# Shaping a nanobody against a Roadblock/LAMTOR2 domain

The target is a Roadblock/LAMTOR2 domain-containing protein from the springtail Allacma fusca. The site considered here spans helices, strands and loops, and combines hydrophobic side chains with polar and charged groups.

Target sequence: MQADDIDDTVKRIAGHRGVLGVIIAARDGMPIKTTMDNTSTVLYVGTAIALFERSQSLVRDVDPSNALQFMRIRTAKYELMVSVEEEYIVVAVQNTKFTE

Starting nanobody: QVQLVESGGGSVQAGGSLRLSCAASGQTDSLAAFGWFRQAPGKEREGVAALFRVGGSTYYADSVKGRFTVSLDNAKNTVYLQMNSLKPEDTALYYCAAKKPSYGTTDPFADFEYWGQGTQVTVSA

Residues are numbered sequentially along each chain, not by an antibody convention. All structures and changes in binding come from computational assessment of predicted interfaces, not from measurement. Each variant is compared with its parent, the best design so far.

At the start, the nanobody's CDR1 loop uses D29 to reach target R17, N95 and F98, and S30 to reach target G18. In CDR2, V54 sits among target L20, M36, Y44 and V93, while F52, S57 and Y59 gather around target D37. In CDR3, P101 rests against target L20, G21 and T35, and Y103 against target D7, V10 and K33.

## The CDR2 and CDR3 contacts

The first variant combines V54->I with Y103->H and is predicted to bind far more weakly. In the parent, V54 fits into a hydrophobic cluster, and Y103 adds a hydrogen bond with target D7 to its packing. Isoleucine needs more room than valine, while histidine has less reach than tyrosine. Either could matter, but the variant has no reliable modelled pose to inspect, and the parent is retained.

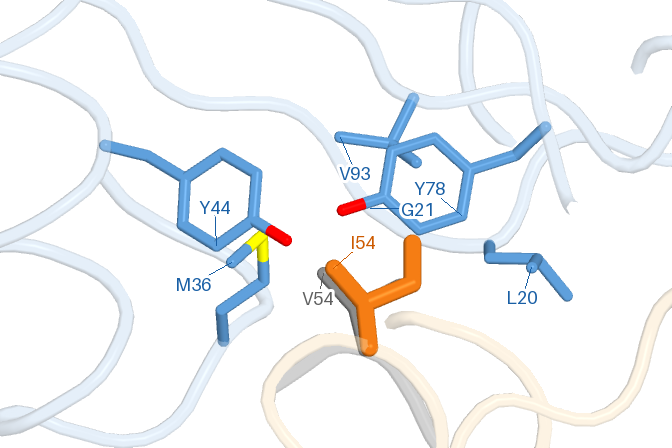
V54->I beside target L20, M36, Y44 and V93, with the old side chain in gray, the new in orange and target residues in blue. Here and below, any dashes link polar atoms that lie close in one sampled model; only those that persist from model to model count as bonds in the text.

With S57->H and P101->N, computed binding goes down. The small hydroxyl of S57 hydrogen-bonds to target D37 and S40, a geometry that a histidine ring may struggle to copy. Asparagine at 101 gives up proline's rigid, nonpolar ring beside target L20. The variant cannot be placed on the target with confidence, and neither replacement is kept.

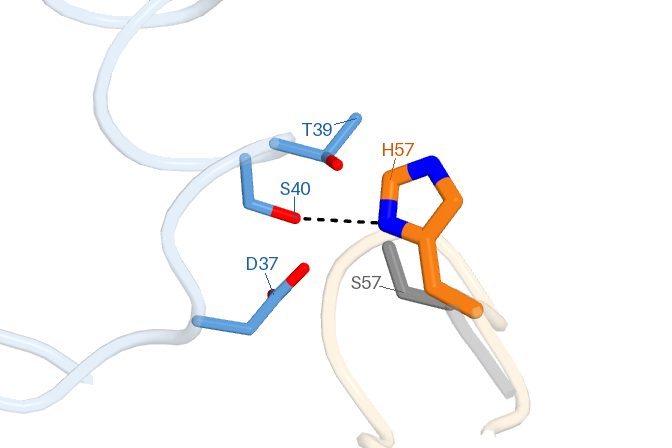
S57->H near target D37, T39 and S40.

The pair G104->M and T106->G is predicted to boost binding. G104 only grazes target T34, whereas M104 forms a backbone-to-backbone hydrogen bond with it and lies along target T35, M36 and D37. Position 106 makes no lasting contact before or after, and binder F52 loses its contact with target D37. The added packing at 104 is the likelier explanation, although a flexible glycine at 106 might help the loop settle. This variant becomes the parent.

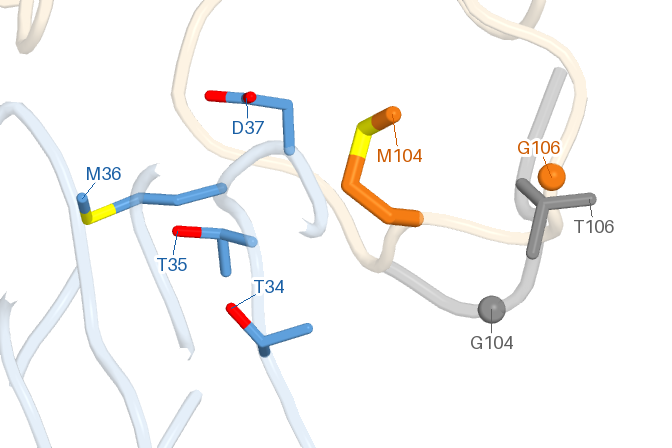
G104->M and T106->G with target T34, T35, M36 and D37.

## Around target G18, L20 and T35

A variant carrying S30->M and S102->Y underperforms badly in silico. In the parent, S30 hydrogen-bonds to the backbone of target G18, and S102 only brushes target T34 and T35. Methionine has no hydroxyl to offer, and tyrosine adds considerable bulk. No dependable pose emerges to separate these explanations, and both replacements are dropped.

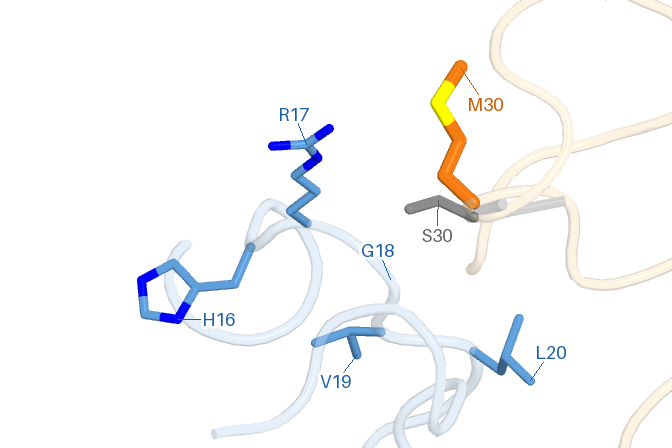
S30->M beside the target stretch from H16 to L20.

Combining S30->Y with P101->Q sends computed binding sharply down. Tyrosine has a hydroxyl, but holds it much farther out than serine does, probably too far for the same bond to target G18. Glutamine puts a flexible polar chain where proline meets target L20, G21 and T35. The new contacts are uncertain, and the parent stands.

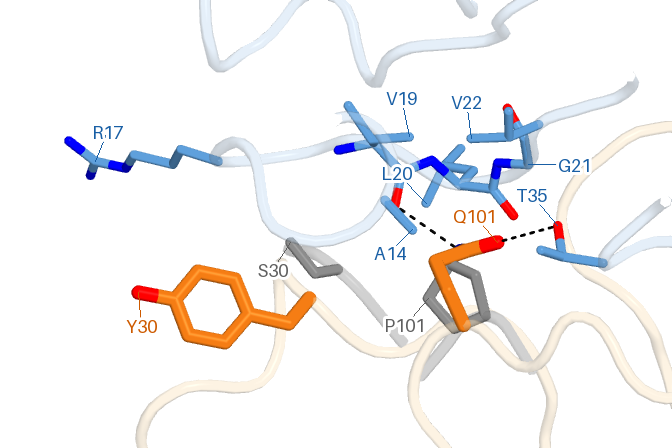
P101->Q and S30->Y with target A14, R17, L20, G21 and T35.

Together, V54->Y and M104->I are predicted to diminish binding greatly. Tyrosine may be too large for the space valine occupies among target L20, M36, Y44 and V93. Isoleucine branches next to the backbone and may follow target T35 to D37 less easily than methionine. The model finds no convincing arrangement for this variant, which is set aside.

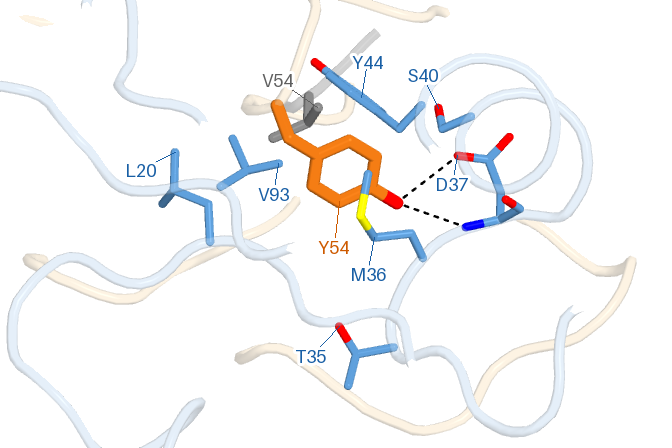
V54->Y among target L20, M36, S40, Y44 and V93.

The variant with S102->Q and M104->R is predicted to bind much more weakly. Glutamine enlarges a residue that has little contact, while arginine brings a charge to the place where methionine covers target T35, M36 and D37. The nearby acidic D37 might seem a natural partner for arginine, but there is no trustworthy pose to support such a pairing. The parent is unchanged.

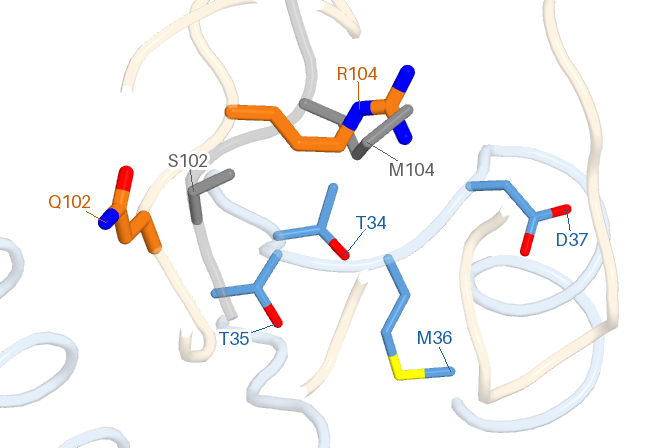
M104->R and S102->Q alongside target T34 to D37.

Introducing P101->S and S102->G brings a large fall in computed binding. The proline ring that lies against target L20, G21 and T35 is removed, and both replacements give the backbone more freedom. A looser CDR3 with less packing surface is a plausible cause, though the variant's position on the target is unresolved. It is not carried forward.

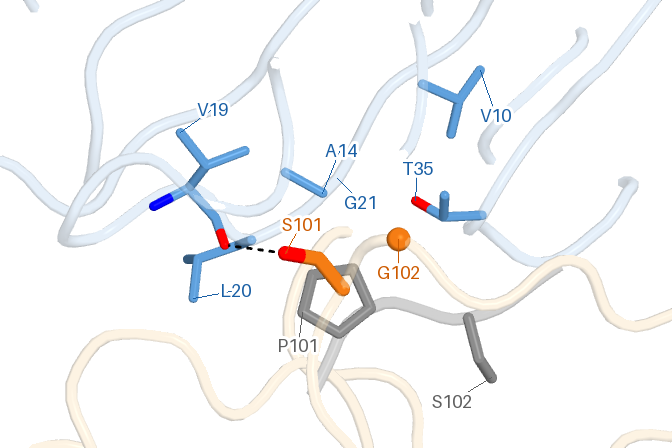
P101->S and S102->G near target V19, L20, G21 and T35.

The combination of S102->R and P108->Q outperforms the parent in silico. R102 skims target T34 and T35 just as serine does, and position 108 has no persistent contact in either form. Elsewhere, binder F52 regains target D37, M104 exchanges packing against target D37 for T34, and P101 loses target G21. These shifts do not clearly explain the gain. Both replacements pass into the new parent.

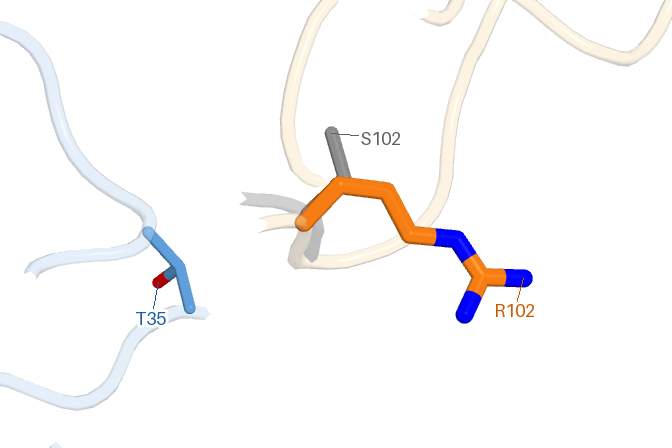
S102->R next to target T35.

## CDR3 positions 102 to 104 and CDR1 position 32

With Y103->D and M104->Y, the nanobody is predicted to bind more tightly. In the parent, Y103 hydrogen-bonds to the backbone of target D7 and leans on V10 and K33. D103 keeps only the contact with K33, now including a salt bridge. Y104 preserves the backbone hydrogen bond to target T34 and extends the packing along T34, T35 and M36 to include D37 and N38. The charge pair, the broad aromatic ring or both could account for the gain, and both replacements are kept.

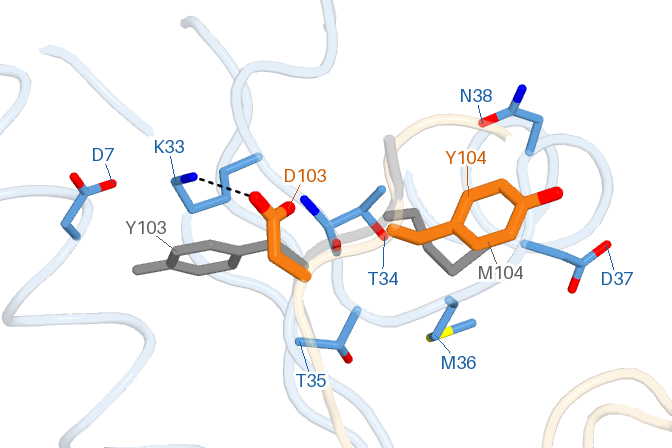
M104->Y and Y103->D with target D7 and the stretch from K33 to N38.

Computed binding drops steeply when A32->F is paired with R102->S. Binder A32 sits at the fringe of target L20, where a phenyl ring may not fit. The return to serine at 102 restores a residue that earlier parents tolerate, so suspicion falls mainly on phenylalanine, though the pairing and the lack of a reliable pose leave this open. The parent is retained.

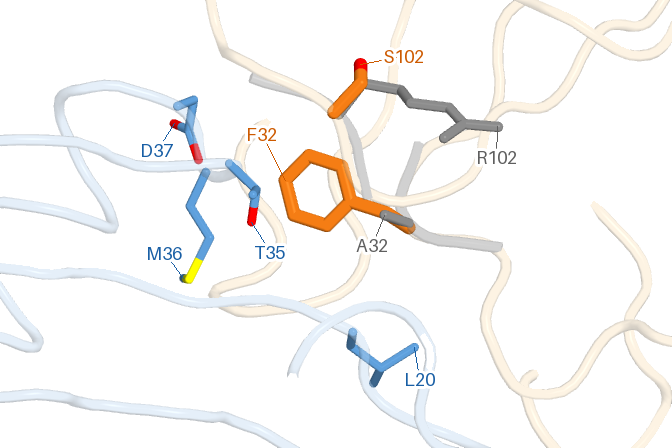
A32->F and R102->S with target L20, T35, M36 and D37.

The single replacement D103->I is predicted to boost binding. The salt bridge to target K33 disappears, and isoleucine instead settles against D7 and V10 on a target helix. Because nothing else is replaced, the gain belongs to this position. A reasonable inference is that covering the helix surface is worth more here than a charge pair, whose partners must each give up favorable interactions with water. I103 joins the parent.

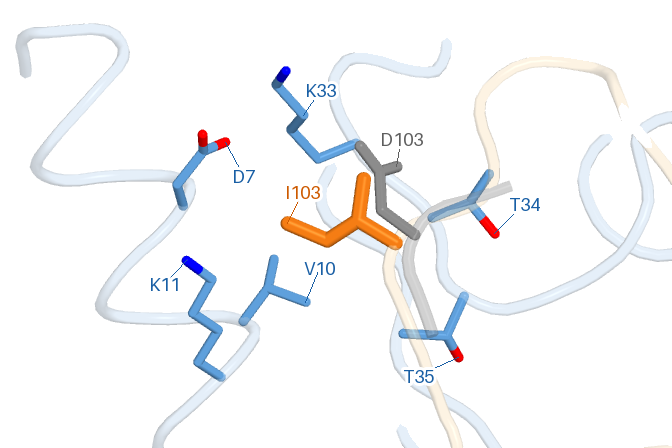
D103->I among target D7, V10, K11 and K33.

A variant with A32->R and I103->L underperforms by a wide margin in silico. Leucine is as large as isoleucine but branches differently, and may meet target D7 and V10 less well. Arginine puts bulk and charge near target L20. Both variants that enlarge A32 lack a credible pose, which suggests limited room there, although neither tests that position alone. The parent keeps A32 and I103.

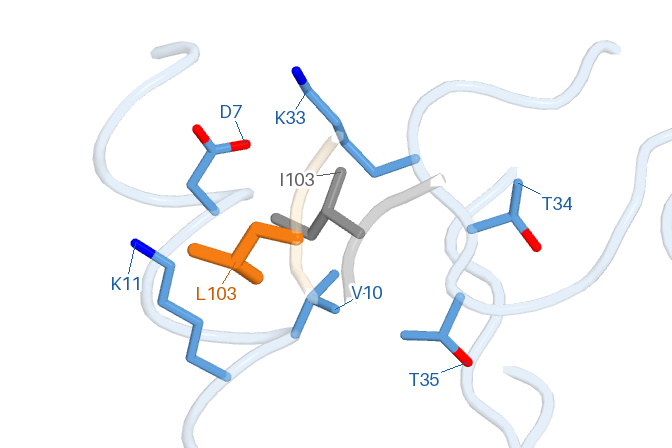
I103->L near target D7, V10, K11 and K33.

## The surface around target L20, M36 and D37

Pairing V54->L with Y59->H is predicted to diminish binding. L54 keeps valine's hydrophobic partners and also reaches target Y78, while H59, like tyrosine, touches and hydrogen-bonds to target D37. The visible losses lie elsewhere: binder R53 gives up its backbone hydrogen bond to target Y78, and binder Y104 no longer reaches target N38. The replacements may shift how the nanobody sits even while their own contacts survive. Neither is adopted.

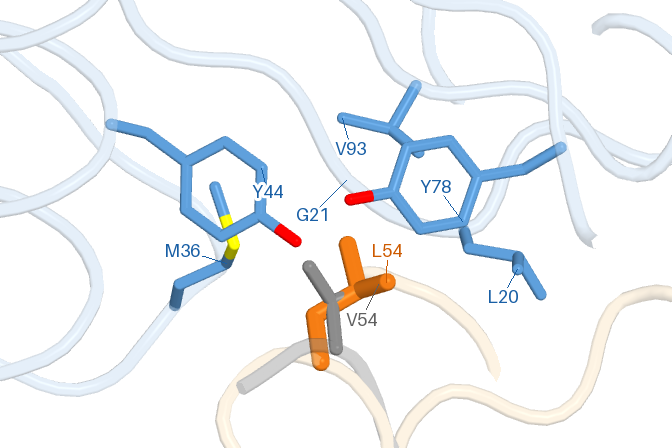
V54->L among target L20, M36, Y44, Y78 and V93.

The variant bearing F52->K and R53->V is predicted to bind more weakly. The ring of F52 lies against target M36 and D37, whereas lysine makes only glancing contact with T35 and D37, despite its complementary charge. V53 retains the backbone hydrogen bond to target Y78 but loses arginine's packing against L20. Binder V54 gains contact with target Y78 but loses its backbone bond to S40, and binder S57 loses its bonds to target D37 and S40. The original pair thus seems to support the polar contacts of CDR2, and it stays in place.

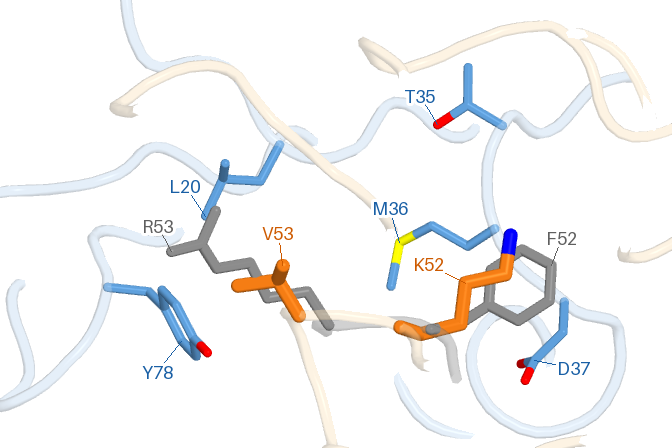
F52->K and R53->V with target L20, M36, D37 and Y78.

On its own, P101->L makes computed binding go far down. Proline contacts target L20 and T35, and leucine keeps these while adding A14, V19 and G21. However, binder S30 loses its hydrogen bond to target G18, and binder I103 loses contact with target D7. Proline's compact, rigid ring probably lets the surrounding loops seat properly, so a longer list of local contacts can accompany a poorer overall fit. P101 is retained.

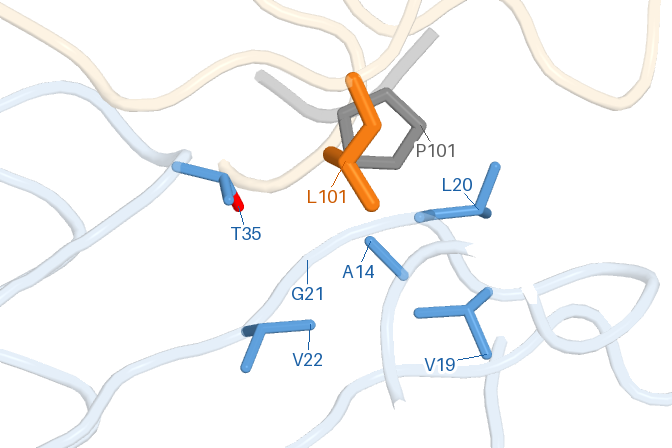
P101->L beside target A14, V19, L20, G21 and T35.

## The whole interface

The best design is the parent established by D103->I. It differs from the start by S102->R, Y103->I, G104->Y, T106->G and P108->Q, all in CDR3. It is predicted to bind far more tightly than the starting nanobody, and its interface is modelled with confidence.

Final sequence: QVQLVESGGGSVQAGGSLRLSCAASGQTDSLAAFGWFRQAPGKEREGVAALFRVGGSTYYADSVKGRFTVSLDNAKNTVYLQMNSLKPEDTALYYCAAKKPRIYTGDQFADFEYWGQGTQVTVSA

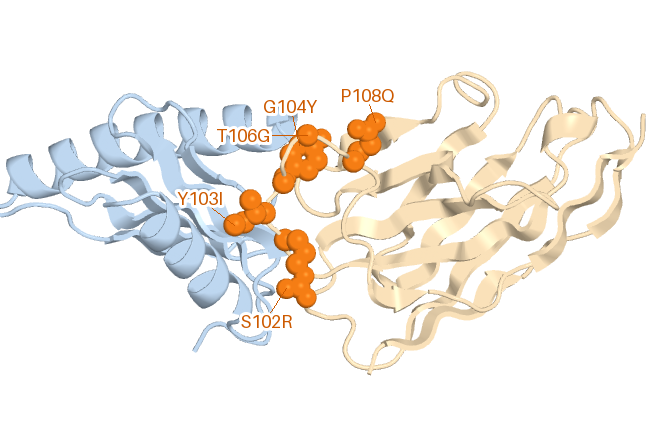
The whole final complex, with the target in pale blue, the nanobody in pale orange and side chains that differ from the start as orange spheres.

For this target, the predictions favor a CDR3 with proline at 101 against target L20 and T35, isoleucine at 103 against target D7 and V10, and a broad, uncharged side chain such as tyrosine at 104. That residue lies along target T34 to N38 while its backbone bonds to T34. R102, G106 and Q108 accompany predicted gains but make little or no contact, so their individual value is unknown.

In CDR2, the favored arrangement is a compact valine at 54 in the hydrophobic cluster, supported by F52 and R53, with S57 and Y59 offering hydroxyls to target D37. In CDR1, it is a small serine at 30 bonding to target G18, with D29 against target N95 and F98.

The clearest replacement to avoid is leucine at 101, and every other variant that removes this proline also underperforms in silico. On the less direct evidence of paired replacements, the predictions also disfavor larger side chains at 30, 32, 54 and 57, and positive charges at 52 or 104, even with the acidic target D37 close by.